# Designing a minibinder for a TACK group radical SAM protein

Target, a radical SAM protein from the TACK group: MGTGERWSVGPDVVRLARKLALGCRLYFSGDALNSEGRKLFEEMARKLIYEHPELKGVVTRARRNPTLCNVLKVLERVLGEEAEKLVREGVEGPYAW

Starting minibinder: MSEEEREAEREIREAIREARRALESGDLEELERVERKLFAMYPLILLRLIRNPEKVSGAEFELARLLRKALKELRRAIREARAANA

Modelled complex:
Amino acid sequence: MGTGERWSVGPDVVRLARKLALGCRLYFSGDALNSEGRKLFEEMARKLIYEHPELKGVVTRARRNPTLCNVLKVLERVLGEEAEKLVREGVEGPYAW
Amino acid sequence: MSEEEREAEREIREAIREARRALESGDLEELERVERKLFAMYPLILLRLIRNPEKVSGAEFELARLLRKALKELRRAIREARAANA
């Protein structure tokens, strides 16, 4: 994406969001991001706020408290309907990338 | 609420009952199997709540809470069982 509402989000943000969604089993320890997940999320969050300052609120809540729910709220804003597909693929698959 | 949604809720309730039995048994293989099963459900119910909050019943919110609690308990039991086997 890169133009339009969903497609106005930059390709780097989309790539990182897809990685987090697909890697739910890898990047969360319990109900919160682990250290690798926090690194990916922080890189995505910086780029996302730069591109879409109107999302600062939802992103900041997830940066302060990176629960699965708060992170998924951000991922849903970036990926829309694709978030569910990728999360399902990641949690039902035998591996994570 | 659709019939598909009712069936999904029944599956979640059955999975939570499985988790309780696994926790009572303490069997590592059962704990791991049920943890994988519940984690396949939990992020997806969270996404449903996020996308369509106006369509979500109080029962669905309660099931999400129960899944979160069960997953936390299962993960703790798995860590303890693995440590005992190390």

All structures and binding effects described here are computed predictions, not measurements.

## Trial 1: Glu35Pro/Arg36Ile

In the binder's second helix, Glu35 has no steady target contact, while Arg36 makes a backbone hydrogen bond with target Arg25. If you don't mind my asking, do these swaps reduce the predicted hold?

Yes, greatly, and no reliable complex emerges. Proline lacks a backbone NH and may disrupt the helix here, though isoleucine could also be responsible. The starting sequence remains the working design.

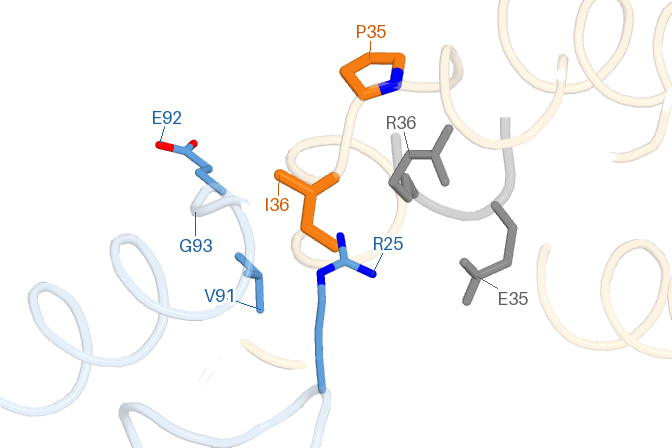
Glu35Pro/Arg36Ile overlaid on the earlier pose near target Arg25 and Val91, with old side chains gray, new ones orange and target residues blue. Here and below, any dashes link polar atoms that lie close in one sampled model; the description keeps to bonds found in a majority of the models.

## Trial 2: Tyr42Asn/Leu44Glu

Binder Tyr42 rests on target Leu68, and binder Leu44 on target Val87 and Arg88. What does this pair do to the complex's predicted strength?

It weakens it sharply, leaving the binder's placement uncertain. Trading a ring and a hydrocarbon chain for polar groups probably costs nonpolar packing.

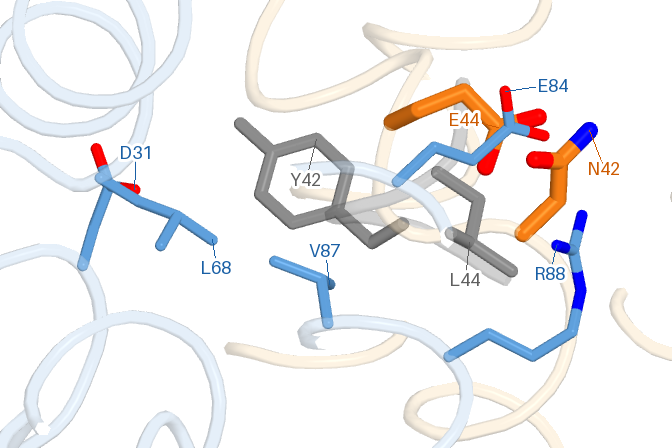
Tyr42Asn/Leu44Glu overlaid on the earlier pose near target Leu68, Val87 and Arg88.

## Trial 3: Glu35Lys/Pro43Met

Binder Glu35 has no lasting contact, and binder Pro43 touches target Leu68. True or false: with these swaps, predicted binding falls below the working design's.

True, far below. Lys35 finds no partner, while Met43 reaches target Cys24, Leu68, Leu72 and Val87. Despite that reach, a longer side chain may crowd the helix away from its best fit.

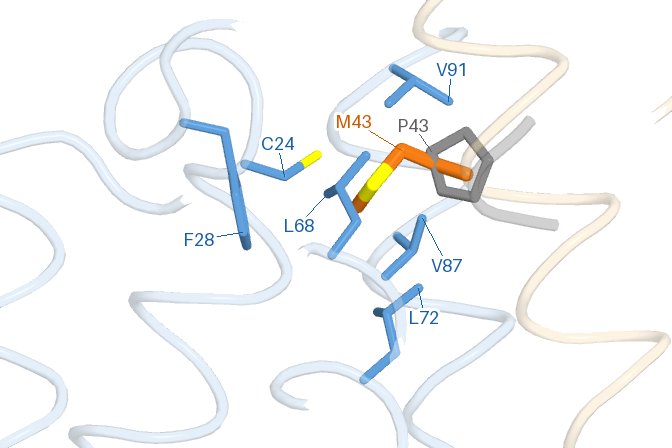
Pro43Met among target Cys24, Leu68, Leu72 and Val87.

## Trial 4: Tyr42Leu/Leu47Phe

Binder Tyr42 meets target Leu68, and binder Leu47 nestles among target Leu72, Ala83, Glu84 and Val87. Briefly: these swaps and predicted binding?

They impair it badly. Both positions keep their partners and Phe47 adds target Glu76, but binder Leu44 loses target Val87. Shape seems to matter even when the replacements are hydrophobic.

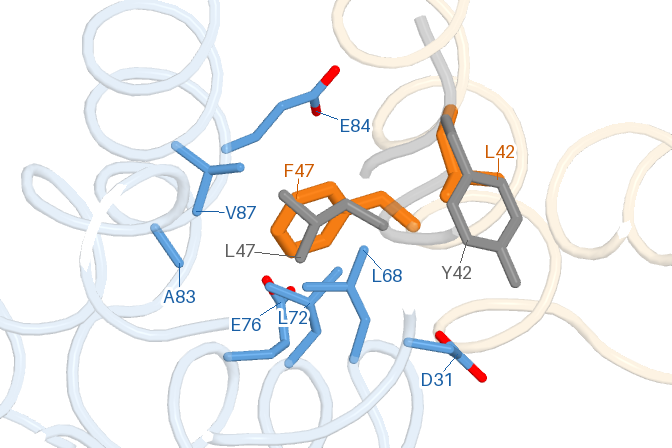
Tyr42Leu/Leu47Phe beside target Leu68, Leu72, Glu76 and Val87.

## Trial 5: Ile45Val/Arg75Asn

Binder Ile45 has no steady contact, and Arg75, in the binder's third helix, lies against Gly30 in a target loop. True or false: this pair changes predicted binding very little.

False; it improves, and this becomes the working design. Val45 makes no lasting contact and Asn75 only grazes Gly30, so the contacts at these positions do not explain the gain.

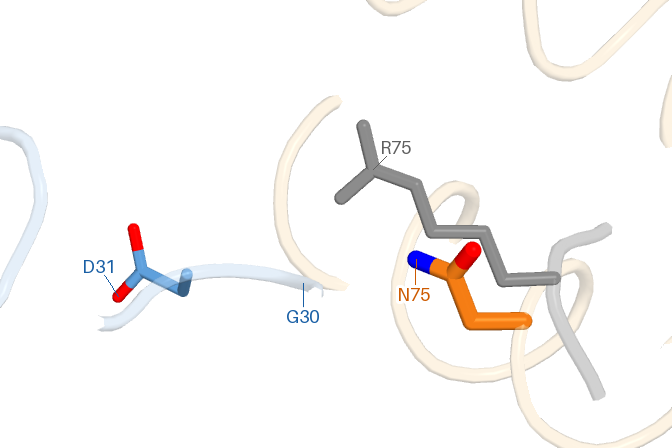
Arg75Asn beside target Gly30 and Asp31.

## Trial 6: Phe39Val/Ile50Met

Binder Phe39 fits among target Cys24, Arg25, Leu68 and Val91, while binder Ile50 covers target Leu72, Lys73 and Glu76. May I ask whether these swaps loosen the predicted hold?

Yes, severely. Val39 retains only Arg25, and Met50 loses Glu76. Elsewhere, binder Asn75 gains a hydrogen bond to target Ser29, but binder Glu35 loses a salt bridge it makes with Arg25 in the working design. Valine probably leaves the ring's space underfilled.

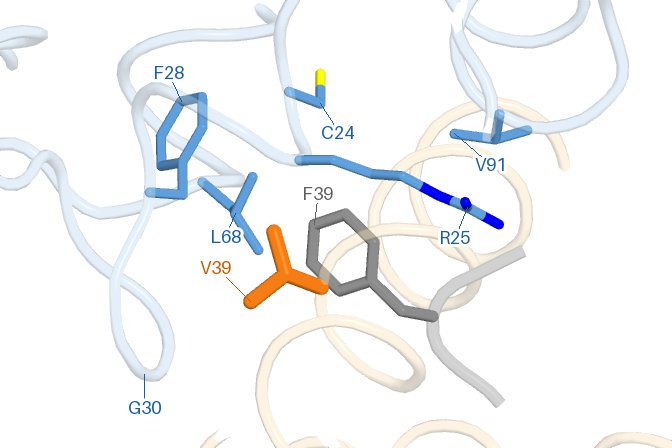
Phe39Val among target Cys24, Arg25, Leu68 and Val91.

## Trial 7: Phe39Ser/Tyr42Phe

Binder Phe39 and Tyr42 both touch target Leu68, with Phe39 also reaching target Cys24, Arg25 and Val91. What do these swaps do to the computed strength of the complex?

They weaken it greatly, and no convincing arrangement is found. Position 42 loses just a hydroxyl, so removing the whole ring at 39 is the likelier cause.

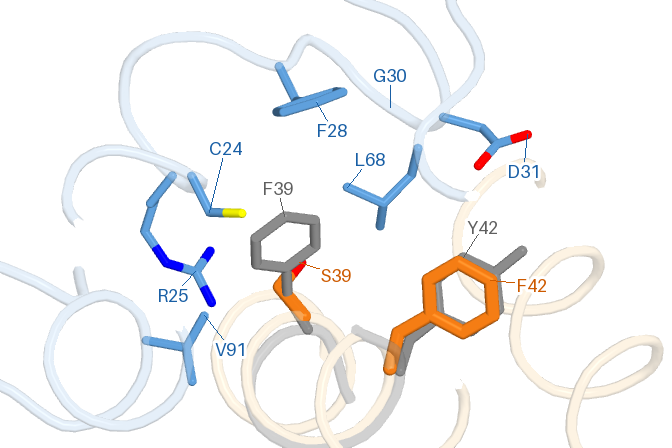
Phe39Ser/Tyr42Phe overlaid on the earlier pose near target Cys24, Arg25 and Leu68.

## Trial 8: Leu46Asp/Leu47Asn

Binder Leu46 contacts target Leu68, Cys69 and Leu72, and binder Leu47 continues across target Leu72, Ala83, Glu84 and Val87. True or false: this variant is expected to bind less well than the working design.

True, much less well, with no dependable docking. Burying short polar side chains against this largely greasy surface would strip away their water with little compensation.

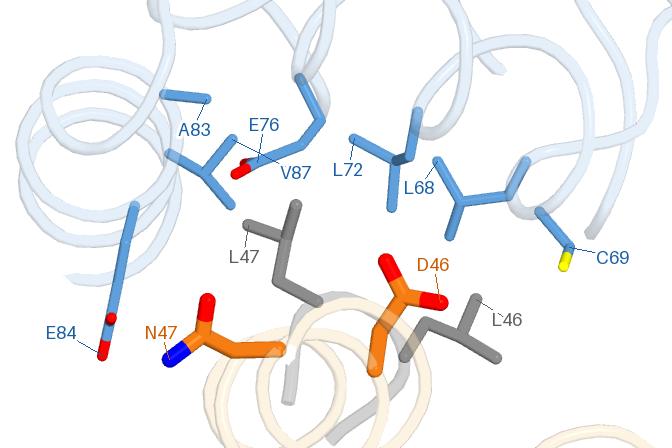
Leu46Asp/Leu47Asn overlaid on the earlier pose near target Leu68, Leu72 and Val87.

## Trial 9: Arg36Gln/Asn75Pro

Binder Arg36 makes its backbone hydrogen bond with target Arg25 and now also touches target Ala96 and Trp97. Binder Asn75 skims target Gly30. In short: these swaps and modelled binding?

No notable effect, so the working design stays. Gln36 keeps the hydrogen bond but not the packing, and Pro75 settles against Gly30. Binder Phe39 and Lys72 gain target Phe28 and Asp31, respectively, while binder Phe39 and Ala40 lose target Val91 and the Glu35 salt bridge disappears. Gains and losses may cancel.

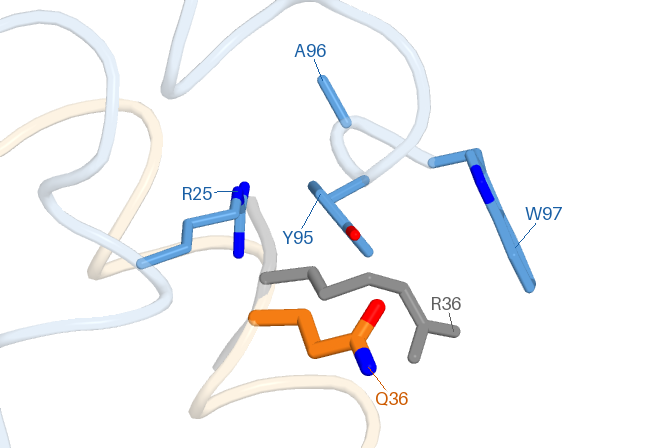
Arg36Gln beside target Arg25, Ala96 and Trp97.

## Trial 10: Phe39Tyr/Pro43Val

Binder Phe39 sits among target Cys24, Arg25, Leu68 and Val91, and binder Pro43 currently touches target Leu68 and Val87. True or false: this pair barely changes predicted binding.

False; it deteriorates, though less than in the earlier setbacks. Tyr39 hydrogen-bonds to Cys24's backbone and keeps its other partners. Val43 adds target Leu72, but binder Leu44 loses Val87. Even modest added bulk may disturb the fit.

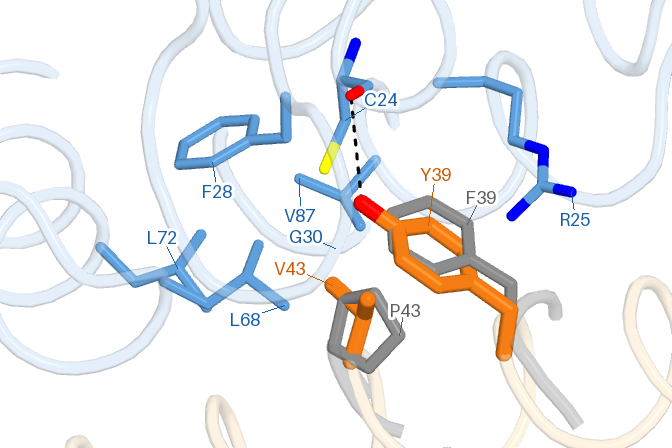
Phe39Tyr/Pro43Val near target Cys24, Leu68, Leu72 and Val87.

## Trial 11: Arg51Glu/Arg68Thr

Binder Arg51 forms salt bridges with target Glu76 and Glu84, and binder Arg68 forms one with target Asp31. Might I ask whether these swaps reduce the computed hold?

Yes, drastically, and the binder has no well-defined placement. Neither replacement can pair with an acid as arginine does, and Glu51 would probably repel the target's glutamates.

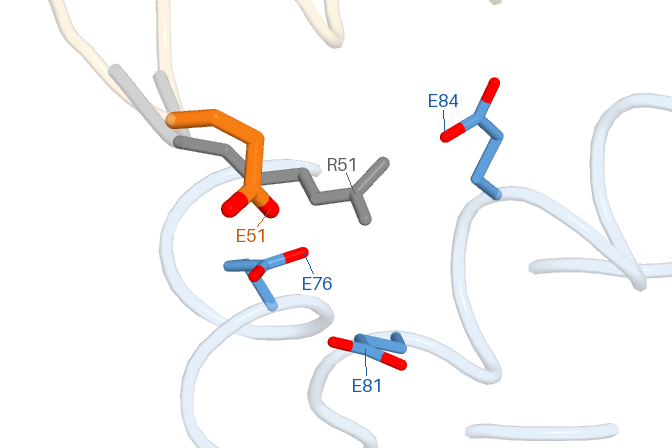
Arg51Glu overlaid on the earlier pose near target Glu76, Glu81 and Glu84.

## Trial 12: Phe39Trp/Tyr42Lys

Binder Phe39 spans target Cys24, Arg25, Leu68 and Val91, and binder Tyr42 leans on Leu68. What do these swaps do to the complex's expected strength?

They weaken it considerably. Trp39 gains target Phe28 but loses Val91. Lys42 still touches Leu68 and forms a salt bridge with target Asp31, while binder Arg68 loses its own. The lysine apparently just displaces an existing partner, and tryptophan may be too large.

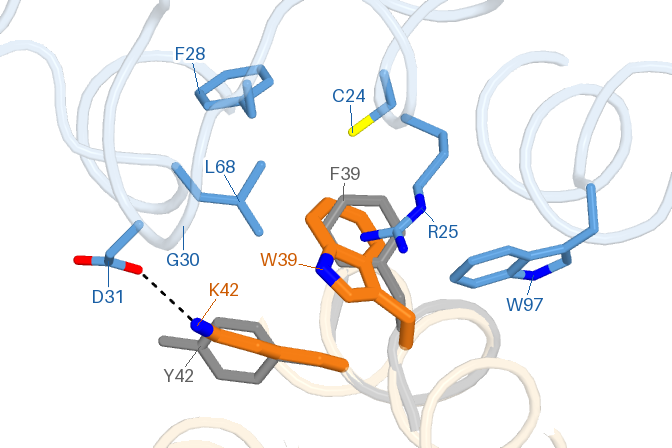
Phe39Trp/Tyr42Lys near target Phe28, Asp31 and Leu68.

## Trial 13: Arg36His/Lys72Arg

Binder Arg36 has its backbone hydrogen bond with target Arg25 and lies on target Ala96 and Trp97. Binder Lys72 has no steady contact. True or false: this variant is predicted to bind less well than the working design.

False; it is predicted to bind better and becomes the working design. His36 keeps the backbone bond, adds another hydrogen bond to Arg25, and packs against Arg25 and Trp97. Arg72 has no lasting partner, the Glu35 salt bridge goes, and binder Pro43 loses target Val87. A compact, mostly neutral ring may suit the positive Arg25 better than another arginine, though neither swap is tested alone.

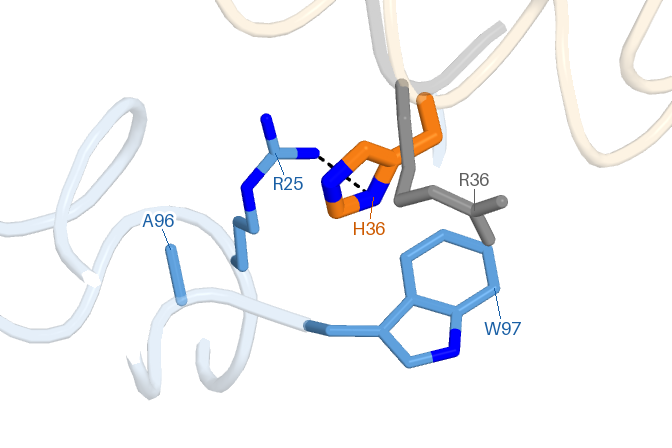
Arg36His beside target Arg25, Ala96 and Trp97.

## Trial 14: Phe39Gln/Pro43Trp

Binder Phe39 now contacts target Cys24, Arg25, Phe28, Leu68 and Val91, while binder Pro43 touches Leu68. Briefly: this pair and computed binding?

It impairs it heavily. Gln39 exchanges all that packing for a hydrogen bond to target Gly30's backbone. Trp43 spreads over target Cys24, Phe28, Leu68, Leu72 and Val87, but binder His36 loses its backbone bond and binder Leu44 loses Val87. The large ring may wedge the helix out of place.

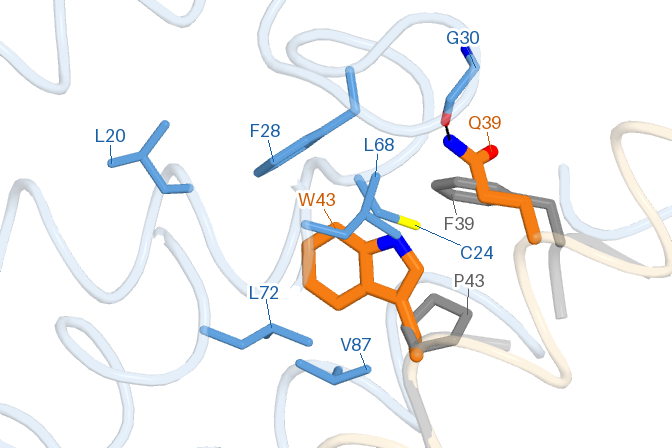
Phe39Gln/Pro43Trp among target Cys24, Phe28, Gly30 and Leu68.

## Trial 15: Tyr42His/Arg51Ala

Binder Tyr42 covers target Leu68, and binder Arg51 pairs with target Glu76 and Glu84. True or false: these swaps leave predicted binding nearly unchanged.

False; it deteriorates steeply, and no trustworthy complex results. Alanine cannot form salt bridges, and the smaller, more polar histidine may cover Leu68 poorly.

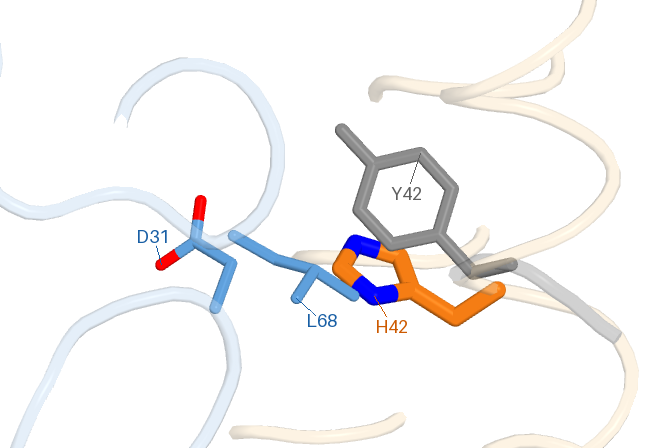
Tyr42His beside target Asp31 and Leu68.

## Trial 16: Leu38Ile/Leu44Gln

Binder Leu38 has no steady contact, and binder Leu44 lies on target Val87 and Arg88. If I may ask, do these swaps reduce the predicted hold?

No, it is about the same, and they are not carried forward. Ile38 still has no lasting partner. Gln44 gives up Val87, but hydrogen-bonds to target Arg88 and Glu92 and packs against Arg88 and Val91. Binder Leu71 also reaches target Gly30 and Asp31. Position 44 seems to border charged surface, where a neutral amide can compensate for lost packing.

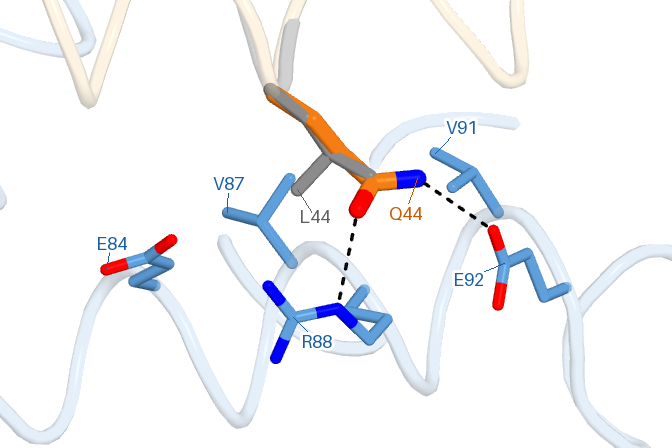
Leu38Ile is not drawn in this view of Leu44Gln beside target Val87, Arg88 and Glu92.

## Trial 17: Tyr42Phe/Pro43Leu

Binder Tyr42 and Pro43 both rest against target Leu68. What does this pair do to the modelled strength of the complex?

It weakens it a great deal. Both keep Leu68 and Leu43 adds target Cys24 and Val87, yet binder Leu44 loses Val87 and binder Leu47 loses target Ala83. Bulk at 43 again appears to unseat its neighbors, though the missing hydroxyl at 42 may contribute.

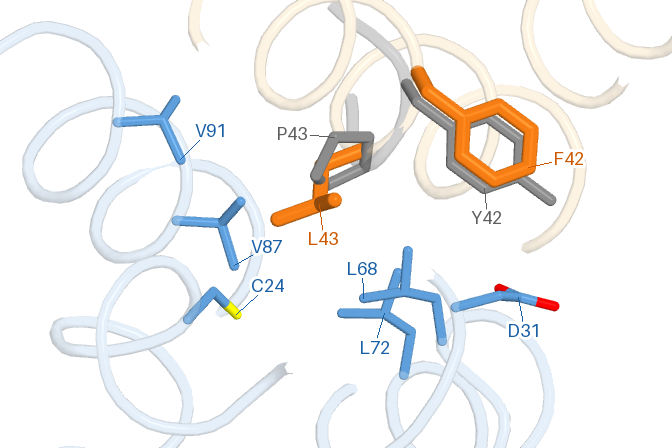
Tyr42Phe/Pro43Leu near target Cys24, Leu68 and Val87.

## Trial 18: Leu46Phe/Arg51His

Binder Leu46 fits against target Leu68, Cys69 and Leu72, and binder Arg51 bridges target Glu76 and Glu84. True or false: this variant's expected binding falls short of the working design's.

True, by a wide margin, and its position on the target is unresolved. Histidine lacks arginine's reach and dependable charge, and phenylalanine may overfill the leucine's space.

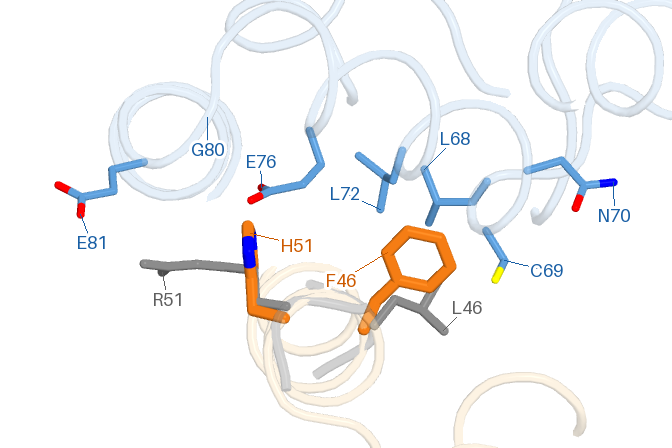
Leu46Phe/Arg51His overlaid on the earlier pose near target Leu68, Leu72 and Glu76.

## Trial 19: Pro43Phe/Leu44Glu

Binder Pro43 touches target Leu68, and binder Leu44 touches target Val87 and Arg88. In brief: these swaps and predicted binding?

They impair it severely, with no credible docking. Phenylalanine probably crowds position 43. Unlike glutamine, glutamate at 44 also brings a negative charge toward target Glu92, which may add to the damage.

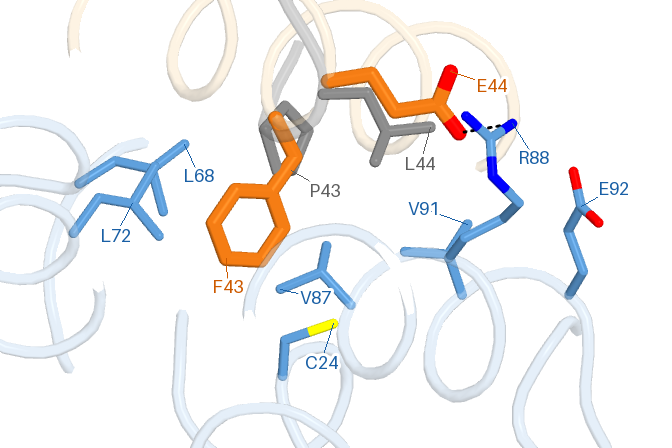
Pro43Phe/Leu44Glu overlaid on the earlier pose near target Leu68, Val87, Arg88 and Glu92.

## The best design and what this target wants

The best design comes from trial 13 and carries Arg36His/Ile45Val/Lys72Arg/Arg75Asn. It is predicted to bind better than the start, with a confidently modelled interface.

Final sequence: MSEEEREAEREIREAIREARRALESGDLEELERVEHKLFAMYPLVLLRLIRNPEKVSGAEFELARLLRKALRELNRAIREARAANA

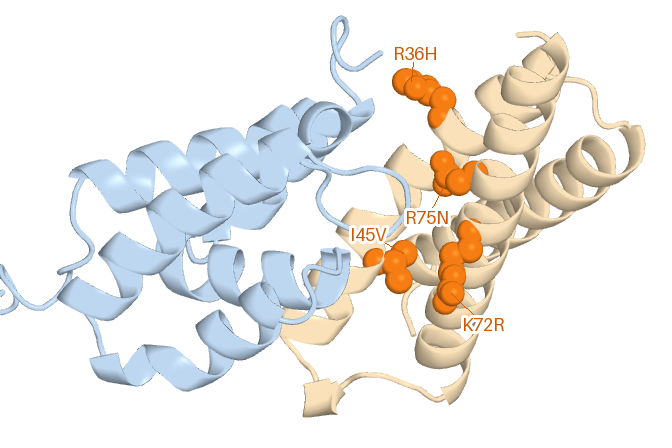
The final complex, with the target pale blue, the binder pale orange and side chains that differ from the start as orange spheres.

Because every swap comes paired with another, preferences at single positions are inferences. The predictions favor a closely fitted hydrophobic face on the binder's second helix. Phe39 fills the space between target Cys24, Arg25, Phe28, Leu68 and Val91. Tyr42 and a compact Pro43 cover target Leu68, while Leu46, Leu47 and Ile50 surround target Leu72.

Around that core, they favor arginine at binder positions 51 and 68, facing target Glu76 and Glu84 and target Asp31, respectively. Histidine at binder 36 appears to suit target Arg25 and Trp97, and binder 44 accepts leucine or glutamine beside target Arg88.

The predictions disfavor resizing the ring at binder 39, enlarging 43, placing polar groups or bigger rings at 46 and 47, putting an acid at 44, and removing the positive charge at 51. Extra contacts at one position do not appear to help when they cost its neighbors their fit.